A phenylalanine on a helix, surrounded by aliphatic and acidic side chains, marks the binding site on this target, a response regulatory domain-containing protein. The binder is a nanobody (VHH) of 118 residues.

Target sequence: MRKILAVDDDKDILEVLQFILEDSGYQVDTLSDGHQLFECLNNSLPDLILMDIMLNGLDGRDLCKNVKLNIKTHSIPVIMISASHTISDVLKQDCAPDDFLAKPFDINILLNKIQRQFAA

Starting nanobody: QVQLQESGGGLVQAGGSLRLSCAASGSNVSNGVMGWYRQAPGKEREFVAAITGSGYAMYADSVKGRFTISRDNAKNTVYLQMNSLKPEDTAVYYCAVLVKGDPPTTYWGQGTQVTVSS

This is the structural model for those sequences.
Amino acid sequence: MRKILAVDDDKDILEVLQFILEDSGYQVDTLSDGHQLFECLNNSLPDLILMDIMLNGLDGRDLCKNVKLNIKTHSIPVIMISASHTISDVLKQDCAPDDFLAKPFDINILLNKIQRQFAA
Amino acid sequence: QVQLQESGGGLVQAGGSLRLSCAASGSNVSNGVMGWYRQAPGKEREFVAAITGSGYAMYADSVKGRFTISRDNAKNTVYLQMNSLKPEDTAVYYCAVLVKGDPPTTYWGQGTQVTVSS
């Protein structure tokens, strides 16, 4: 069973993501406080990370960069979730996500992007 | 134990409306995410809409603007108002609730048939 870590400071979004992704056959862990990301990763490595850019006092792009620079975590796919006006900034920076998704997002597009990461 | 009872399905002409209801009974259902999935013959079950205990709603793009999910927390009931129905909306509609626990558990209704004719 593939494990997904969803990181977003909006608990409603996390709850709906858990509802949908568990129905699709994934194990879902949620994290509402981005400051705890690397403590969470030290305890358990997911197979994929969904990460919001705007994380109440943190920038998810910096967290993604740090995931990709860490030898224990660099191979974990990261899909960045962002408001549409910030997508071009994600593409121009060295945060190196594996994919991105604009808010508001289509659930079927999210599921397809997750599937593509596991097929690769 | 959680039990779900759907109602409100039926036959309707294209452009028409239906309102589905799903009453949940059991402990801890008032904090759960409630939602609707649908399955047409020969297709995989697909997400339609979900609503959290706080009232945050999310929709599949195929129904956005036509369907509205709502809930009555006092009755532990979720509703799906379906407007501007198309033949492509023909499916069995399933109510679901995710109840938090260790482990969290999703409960499913038996489904209600919606048929949209031209």

Numbering runs sequentially along each chain, with no antibody scheme. Every structure here, and every gain, loss or tie, is a computed estimate rather than a measurement.

That phenylalanine is the target's Phe19, and the nanobody meets the surface around it with all three CDR loops and part of its framework. Each variant mutates the working design, meaning the best nanobody so far, and is compared with it.

## Variant 1

Q: The binder's Tyr56, in CDR2, lies against target Asp12, Ile13 and Val16, and its Leu98, in CDR3, against target Gln18 and Phe19. If Tyr56→Trp and Leu98→Ile are made, would you predict a stronger or weaker binder?

A: Far weaker, with no reliable pose predicted. Both mutations keep hydrophobic character but alter shape, so the larger ring or the earlier branch may fit poorly.

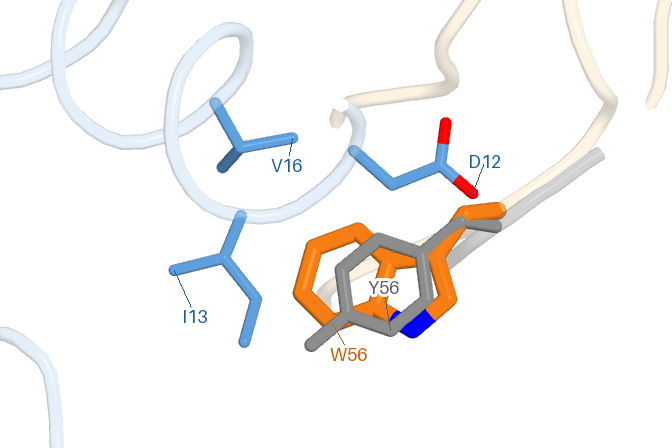
Tyr56→Trp beside target Asp12, Ile13 and Val16, with the old side chain gray, the new one orange and target residues blue. In every panel, a dashed line is a polar contact in that particular model; the discussion ignores those that don't recur across predictions.

## Variant 2

Q: In CDR2, Ser54 hydrogen-bonds to target Asp12, while Tyr56 touches that aspartate, Ile13 and Val16. Is the Ser54→Asp, Tyr56→His variant predicted to be the better binder?

A: No, it is predicted far worse and has no dependable placement. Asp54 would bring one carboxylate toward another, and histidine offers less nonpolar surface than tyrosine. Either could be responsible.

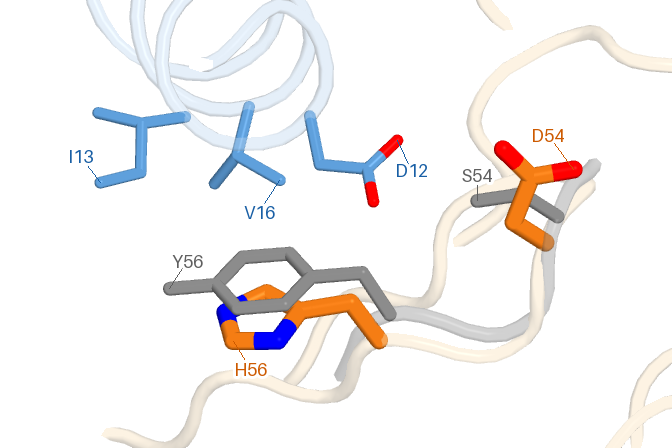
Tyr56→His and Ser54→Asp near target Asp12, Ile13 and Val16.

## Variant 3

Q: Gly35 in CDR1 only grazes target Phe19, and Ser54 bonds to target Asp12. Can a variant with Gly35→Ser and Ser54→Asp out-bind the working design in prediction?

A: No, it falls far short, and its position is uncertain. Repulsion between Asp54 and the target's Asp12 is again plausible, although serine could also crowd Phe19.

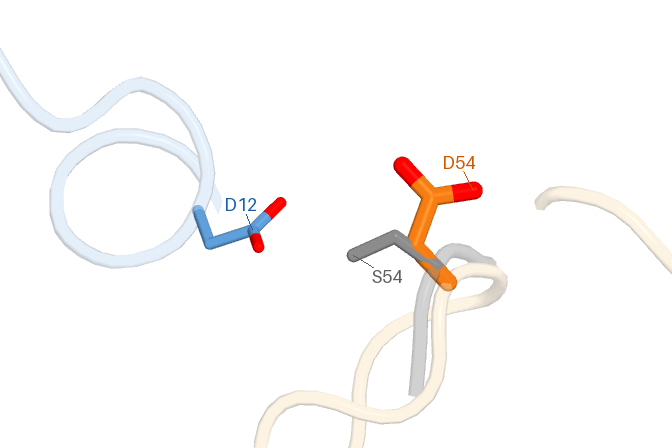
Ser54→Asp beside target Asp12.

## Variant 4

Q: Asn28 in CDR1 has no lasting target contact, whereas Met58 in CDR2 rests on target Val16, Phe105 and Ile107. With Asn28→Asp and Met58→Phe, would you expect stronger or weaker binding?

A: Stronger, by prediction, and this becomes the working design. Phe58 keeps target Val16 and Phe105 and trades Ile107 for Ile20, while Asp28 stays out of contact. A rigid ring plausibly suits this hydrophobic patch, but the gain belongs to the pair of mutations.

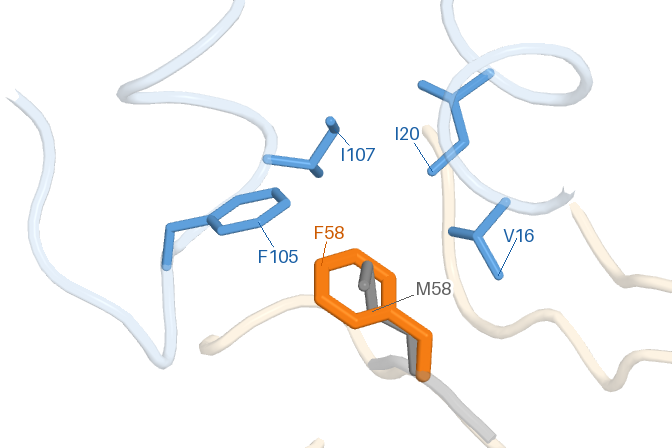
Met58→Phe among target Val16, Ile20, Phe105 and Ile107.

## Variant 5

Q: Gly35 sits at the edge of target Phe19, and Tyr56 covers target Asp12, Ile13 and Val16. Is the Gly35→Trp, Tyr56→Asn variant predicted to bind better?

A: No, far worse, and no convincing complex emerges. Tryptophan probably needs more room than glycine leaves, while asparagine removes a ring from a partly nonpolar surface.

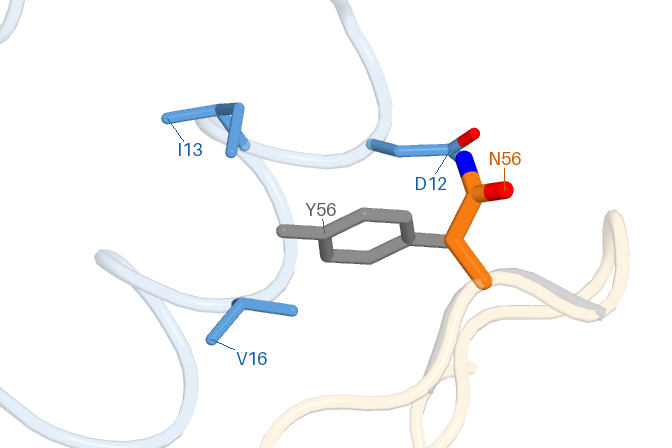
Tyr56→Asn, overlaid on the earlier design's pose, with target Asp12, Ile13 and Val16.

## Variant 6

Q: Val33 in CDR1 touches target Glu15 and Phe19, and Ala50 in CDR2 also meets Phe19. Can the Val33→Asn, Ala50→Tyr variant beat the working design's predicted binding?

A: No, it falls well short, without a trustworthy pose. The target's ring would face both a more polar neighbor and a much bulkier one, and either might spoil the fit.

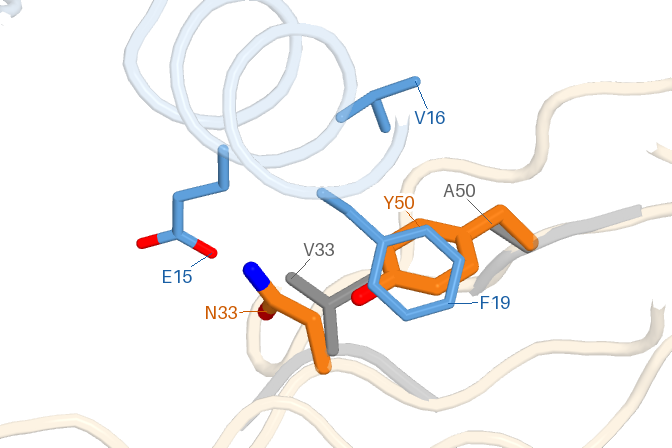
Val33→Asn and Ala50→Tyr, overlaid on the earlier design's pose, with target Glu15, Val16 and Phe19.

## Variant 7

Q: Phe58 contacts target Val16, Ile20 and Phe105, while Gly101 in CDR3 makes no regular contact. If Phe58→Leu and Gly101→Asp are made, is the predicted binder stronger or weaker?

A: Weaker. Leu58 touches target Val16 and Ile107 but loses Ile20 and Phe105. Asp101 stays clear of the target, and the binder's Pro104 gains a contact with target Gln18. The lost ring is a likely cause, though this pair alone cannot establish that.

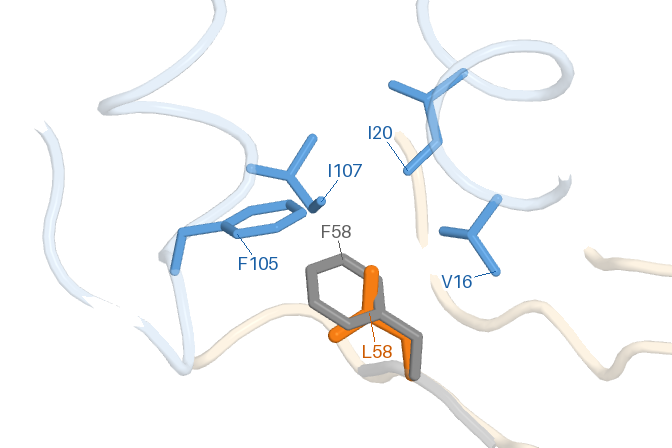
Phe58→Leu with target Val16, Ile20, Phe105 and Ile107.

## Variant 8

Q: Phe58 remains in the working design, against target Val16, Ile20 and Phe105. Is Phe58→Leu on its own predicted to give the better binder?

A: No, a far worse one. Leucine again reaches only target Val16 and Ile107. With the mutation isolated, hydrophobicity alone looks insufficient here, and the ring's broad face probably matters. The milder loss in variant 7 suggests that Asp101 offsets some of the cost.

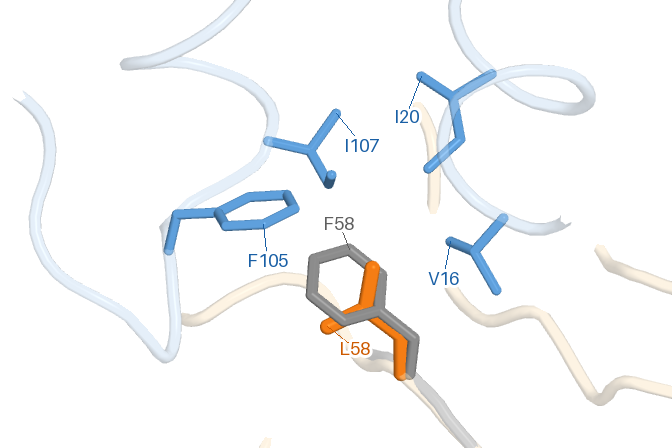
Phe58→Leu alone, amid target Val16, Ile20, Phe105 and Ile107.

## Variant 9

Q: Gly35 brushes target Phe19, and Tyr56 spans target Asp12, Ile13 and Val16. Would you expect Gly35→Ser with Tyr56→Asp to out-bind the working design?

A: No, it is predicted far weaker and finds no clear placement. Asp56 would give up aromatic packing and put negative charge near the target's Asp12. Ser35 may contribute too.

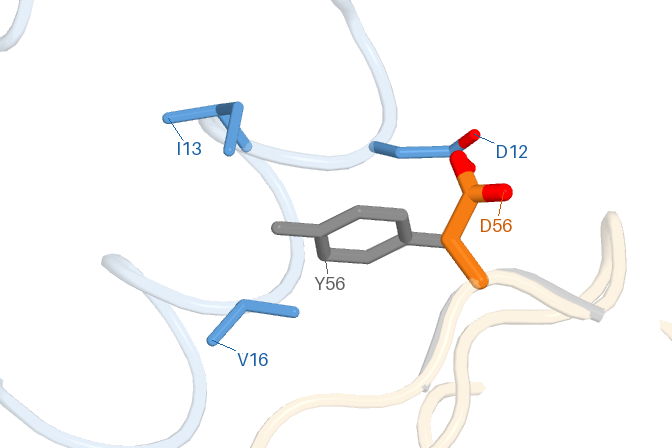
Tyr56→Asp, overlaid on the earlier design's pose, with target Asp12, Ile13 and Val16.

## Variant 10

Q: Val33 lies against target Glu15 and Phe19. If Val33→Lys is made, would you call the predicted binder stronger or weaker?

A: Far weaker, with no reliable pose. Lysine could in principle pair with the target's Glu15, but valine's compact, nonpolar fit against Phe19 appears to count for more.

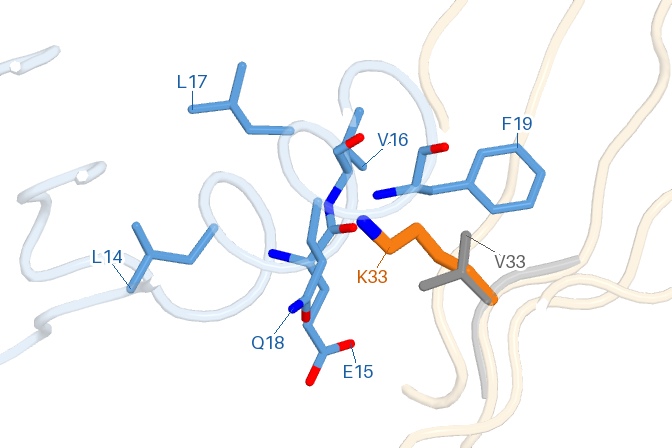
Val33→Lys, overlaid on the earlier design's pose, near target Glu15, Gln18 and Phe19.

## Variant 11

Q: Tyr56 and Phe58 share target Val16, with the tyrosine also reaching Asp12 and Ile13, and the phenylalanine Ile20 and Phe105. Is the Tyr56→Gln, Phe58→Ile variant predicted to be better?

A: No, far worse, and the complex is poorly defined. Removing both CDR2 rings probably leaves much of the target's hydrophobic surface uncovered, though the two effects cannot be separated.

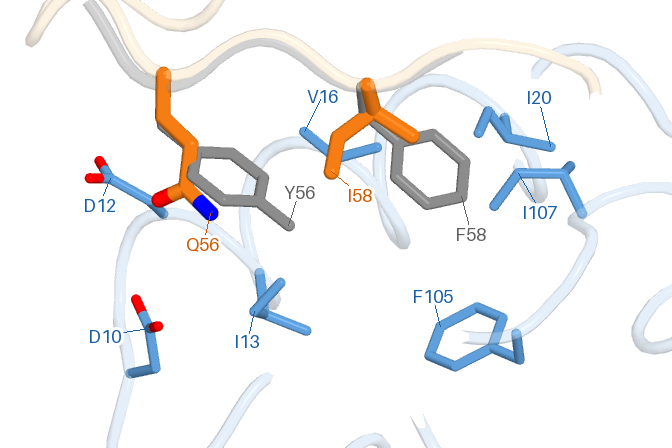
Phe58→Ile and Tyr56→Gln near target Asp12, Ile13, Val16, Ile20 and Phe105.

## Variant 12

Q: Gly101 in CDR3 has no persistent partner on the target. Can Gly101→Asp alone out-bind the working design in prediction?

A: Yes, it can, and Asp101 is carried forward alongside Asp28 and Phe58. It makes no lasting contact either, so contacts do not explain the gain. Replacing a flexible glycine might steady the loop.

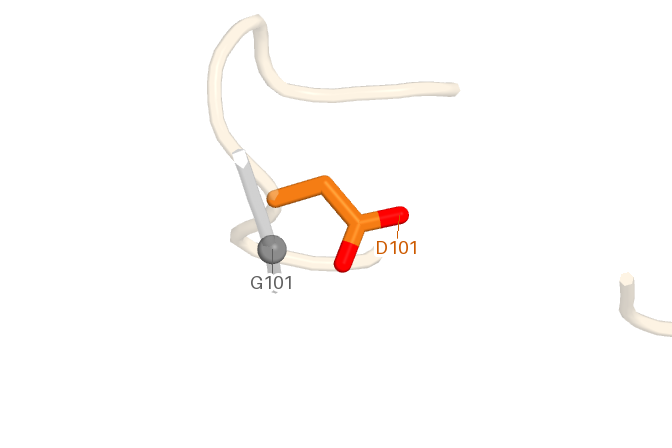
Gly101→Asp, with no target residue close enough to be drawn.

## Variant 13

Q: Val33 meets target Glu15 and Phe19, and Ser54 hydrogen-bonds to target Asp12. With Val33→Gly and Ser54→Glu, would you predict stronger or weaker binding?

A: Far weaker, with no credible placement. Glycine removes a side chain from beside the target's Phe19, and glutamate replaces a hydrogen-bond donor with a charge likely to repel Asp12. Either may be enough.

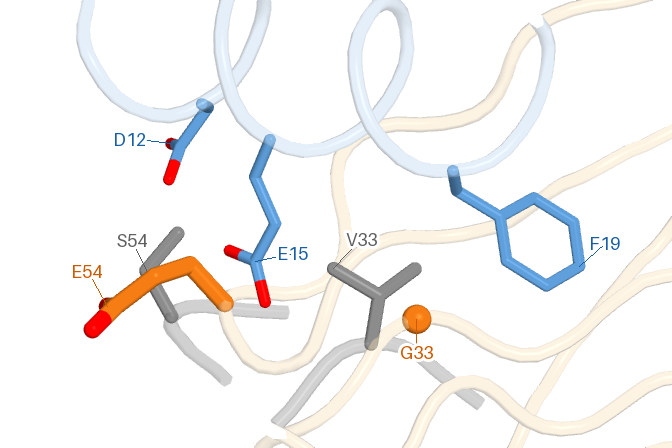
Val33→Gly and Ser54→Glu with target Asp12, Glu15 and Phe19.

## Variant 14

Q: Thr52 in CDR2 nestles against target Asp12 and hydrogen-bonds to it, while Val97 in CDR3 hardly reaches target Phe19. Is the Thr52→Lys, Val97→Trp variant predicted to bind better?

A: No, far worse, and its pose is unresolved. Lysine has the complementary charge but may be too long to replace a close hydroxyl contact. Tryptophan could also disturb the base of CDR3.

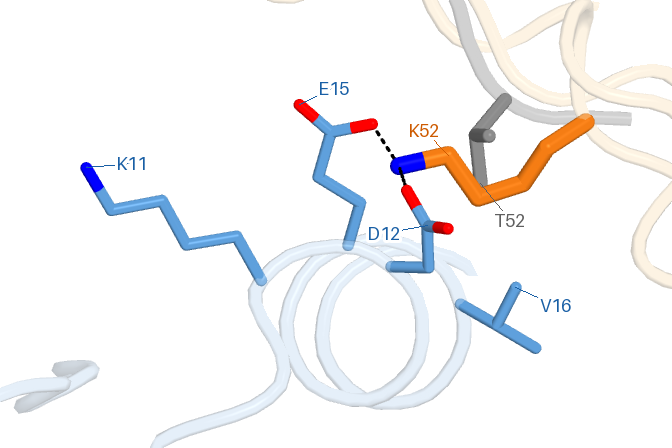
Thr52→Lys near target Lys11, Asp12, Glu15 and Val16.

## Variant 15

Q: Phe58 sits on target Val16, Ile20 and Phe105. Can the Phe58→Glu variant surpass the working design's predicted binding?

A: No, it falls far short, and no firm pose results. Burying a carboxylate among nonpolar side chains is usually costly, and glutamate, like leucine, lacks the ring this patch seems to favor.

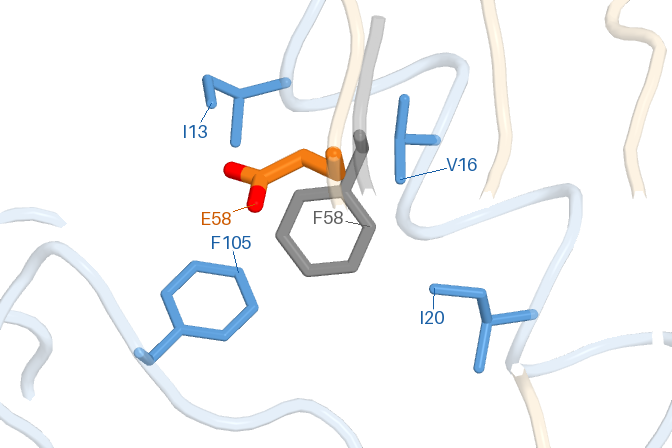
Phe58→Glu with target Ile13, Val16, Ile20 and Phe105.

## Variant 16

Q: Ala96, at the start of CDR3, touches target Phe19. If Ala96→Phe is made, would you expect a stronger or weaker binder?

A: Far weaker, by prediction. Phe96 still touches Phe19, but the nanobody shifts. Its Val33 and Phe47 lose target Phe19, and its Tyr37 stops packing against target Asp23. Its Phe58 gains target Ile13, and backbone hydrogen bonds link binder Phe47 to target Asn108 and binder Asp61 to target Asp106. These evidently fail to compensate, and the added ring probably overfills the space around Phe19.

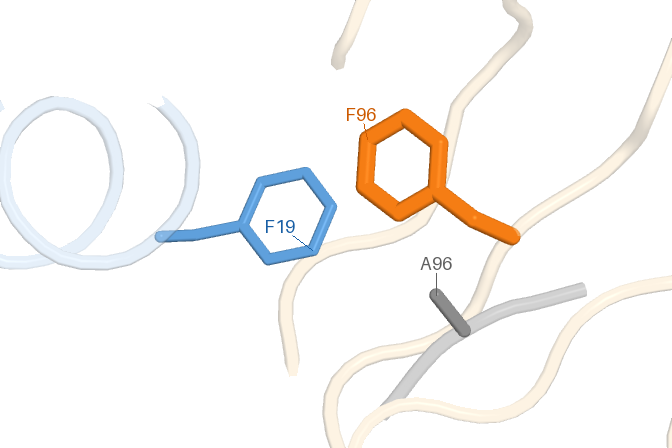
Ala96→Phe beside target Phe19.

## Variant 17

Q: Gly35 is just within reach of target Phe19, and Leu98 leans on target Gln18 and Phe19. Is the Gly35→Leu, Leu98→Ala variant predicted to be the better binder?

A: No, far worse, with no dependable complex. Leucine may crowd the target's ring on one side while alanine leaves a gap on another.

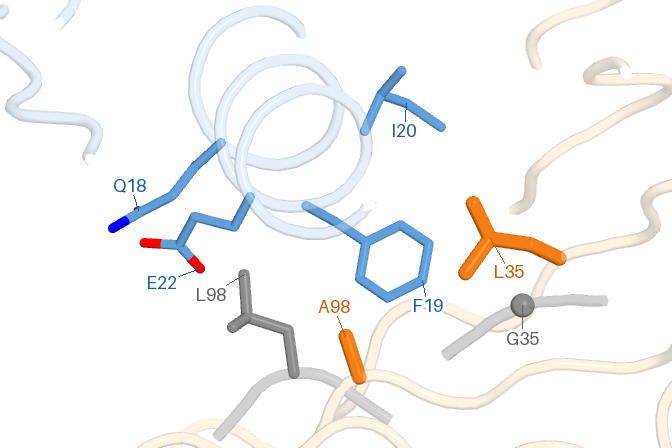
Leu98→Ala and Gly35→Leu with target Gln18, Phe19, Ile20 and Glu22.

## Variant 18

Q: Ser54 bonds to target Asp12, and Tyr56 lies across target Asp12, Ile13 and Val16. Can Ser54→Gly with Tyr56→Asn out-bind the working design in prediction?

A: No, it falls well short and has no clear pose. No negative charge is added this time, so losing the serine hydroxyl, the tyrosine ring or both appears costly even without repulsion.

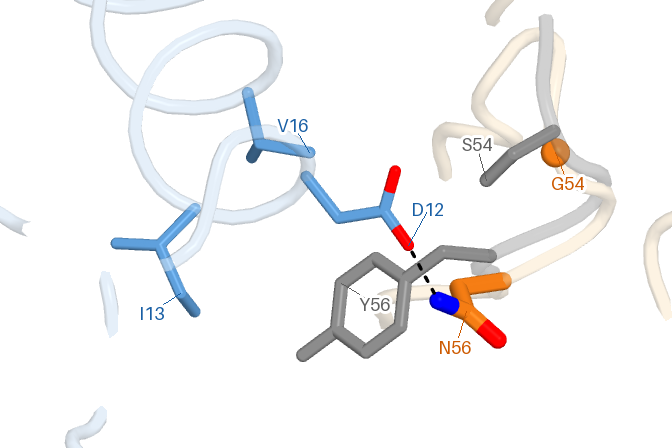
Tyr56→Asn and Ser54→Gly with target Asp12, Ile13 and Val16.

## Variant 19

Q: Neither Gly32 in CDR1 nor Val99 in CDR3 holds a contact with the target. If Gly32→Asp and Val99→Ile are made, would you predict a stronger or weaker binder?

A: Stronger, and both are kept. Neither new residue contacts the target consistently, but target Glu15 changes partners: it loses the binder's Val33 and gains packing from Thr52 and a backbone hydrogen bond with Gly53. A subtle adjustment of the loops may be responsible, and neither mutation can take sole credit.

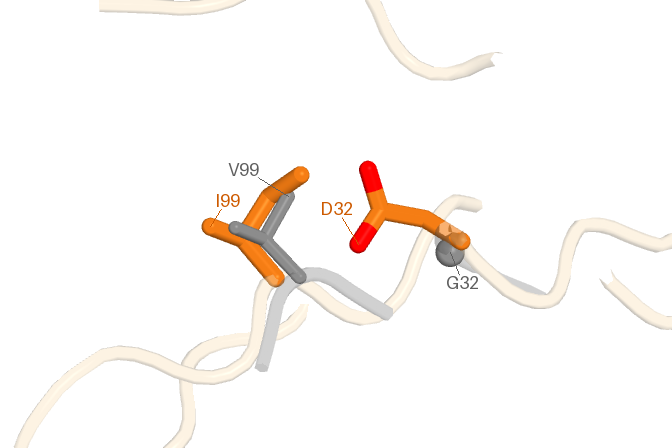
Gly32→Asp and Val99→Ile, with no target residue close enough to be drawn.

## What the target wants

Variant 19 is the best design overall, carrying Asn28→Asp, Gly32→Asp, Met58→Phe, Val99→Ile and Gly101→Asp. It is predicted to bind far better than the start, with a confidently modelled interface.

Final nanobody: QVQLQESGGGLVQAGGSLRLSCAASGSDVSNDVMGWYRQAPGKEREFVAAITGSGYAFYADSVKGRFTISRDNAKNTVYLQMNSLKPEDTAVYYCAVLIKDDPPTTYWGQGTQVTVSS

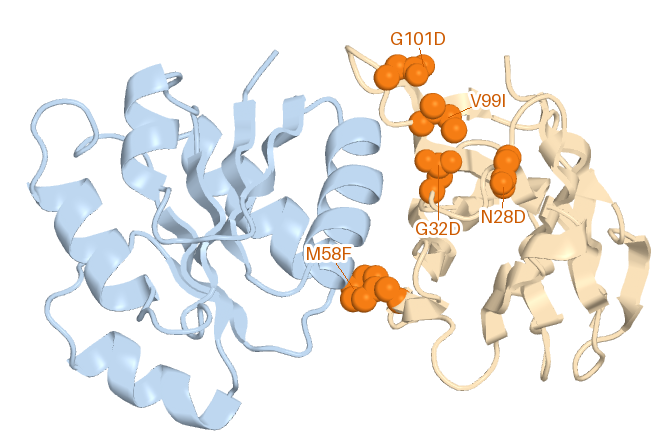
The whole final complex, with the target pale blue, the binder pale orange and side chains that differ from the start as orange spheres.

The predictions favor a snug, largely nonpolar pocket for target Phe19, formed by the binder's Val33, Tyr37, Phe47, Ala50, Ala96 and Leu98, with Gly35 leaving room. They favor an aromatic Phe58 over target Val16, Ile20 and Phe105, and keeping Tyr56 over Asp12, Ile13 and Val16.

The target's acids have polar partners: the hydroxyls of binder Thr52 and Ser54 for Asp12, the Gly53 backbone for Glu15, and a Tyr37 hydrogen bond and Arg45 salt bridge for Asp23. Those last two binder positions are untested, as is Asp61, which sits near the like-charged target Asp106. Positions 35, 50, 52, 54, 56 and 98 change only in paired mutations, so their individual preferences are less certain.

The predictions argue against extra bulk around target Phe19, lysine at binder position 33, acids facing target Asp12, and giving up either CDR2 ring. They favor preserving that core and exploring loop positions outside direct contact, where four of the five retained mutations lie.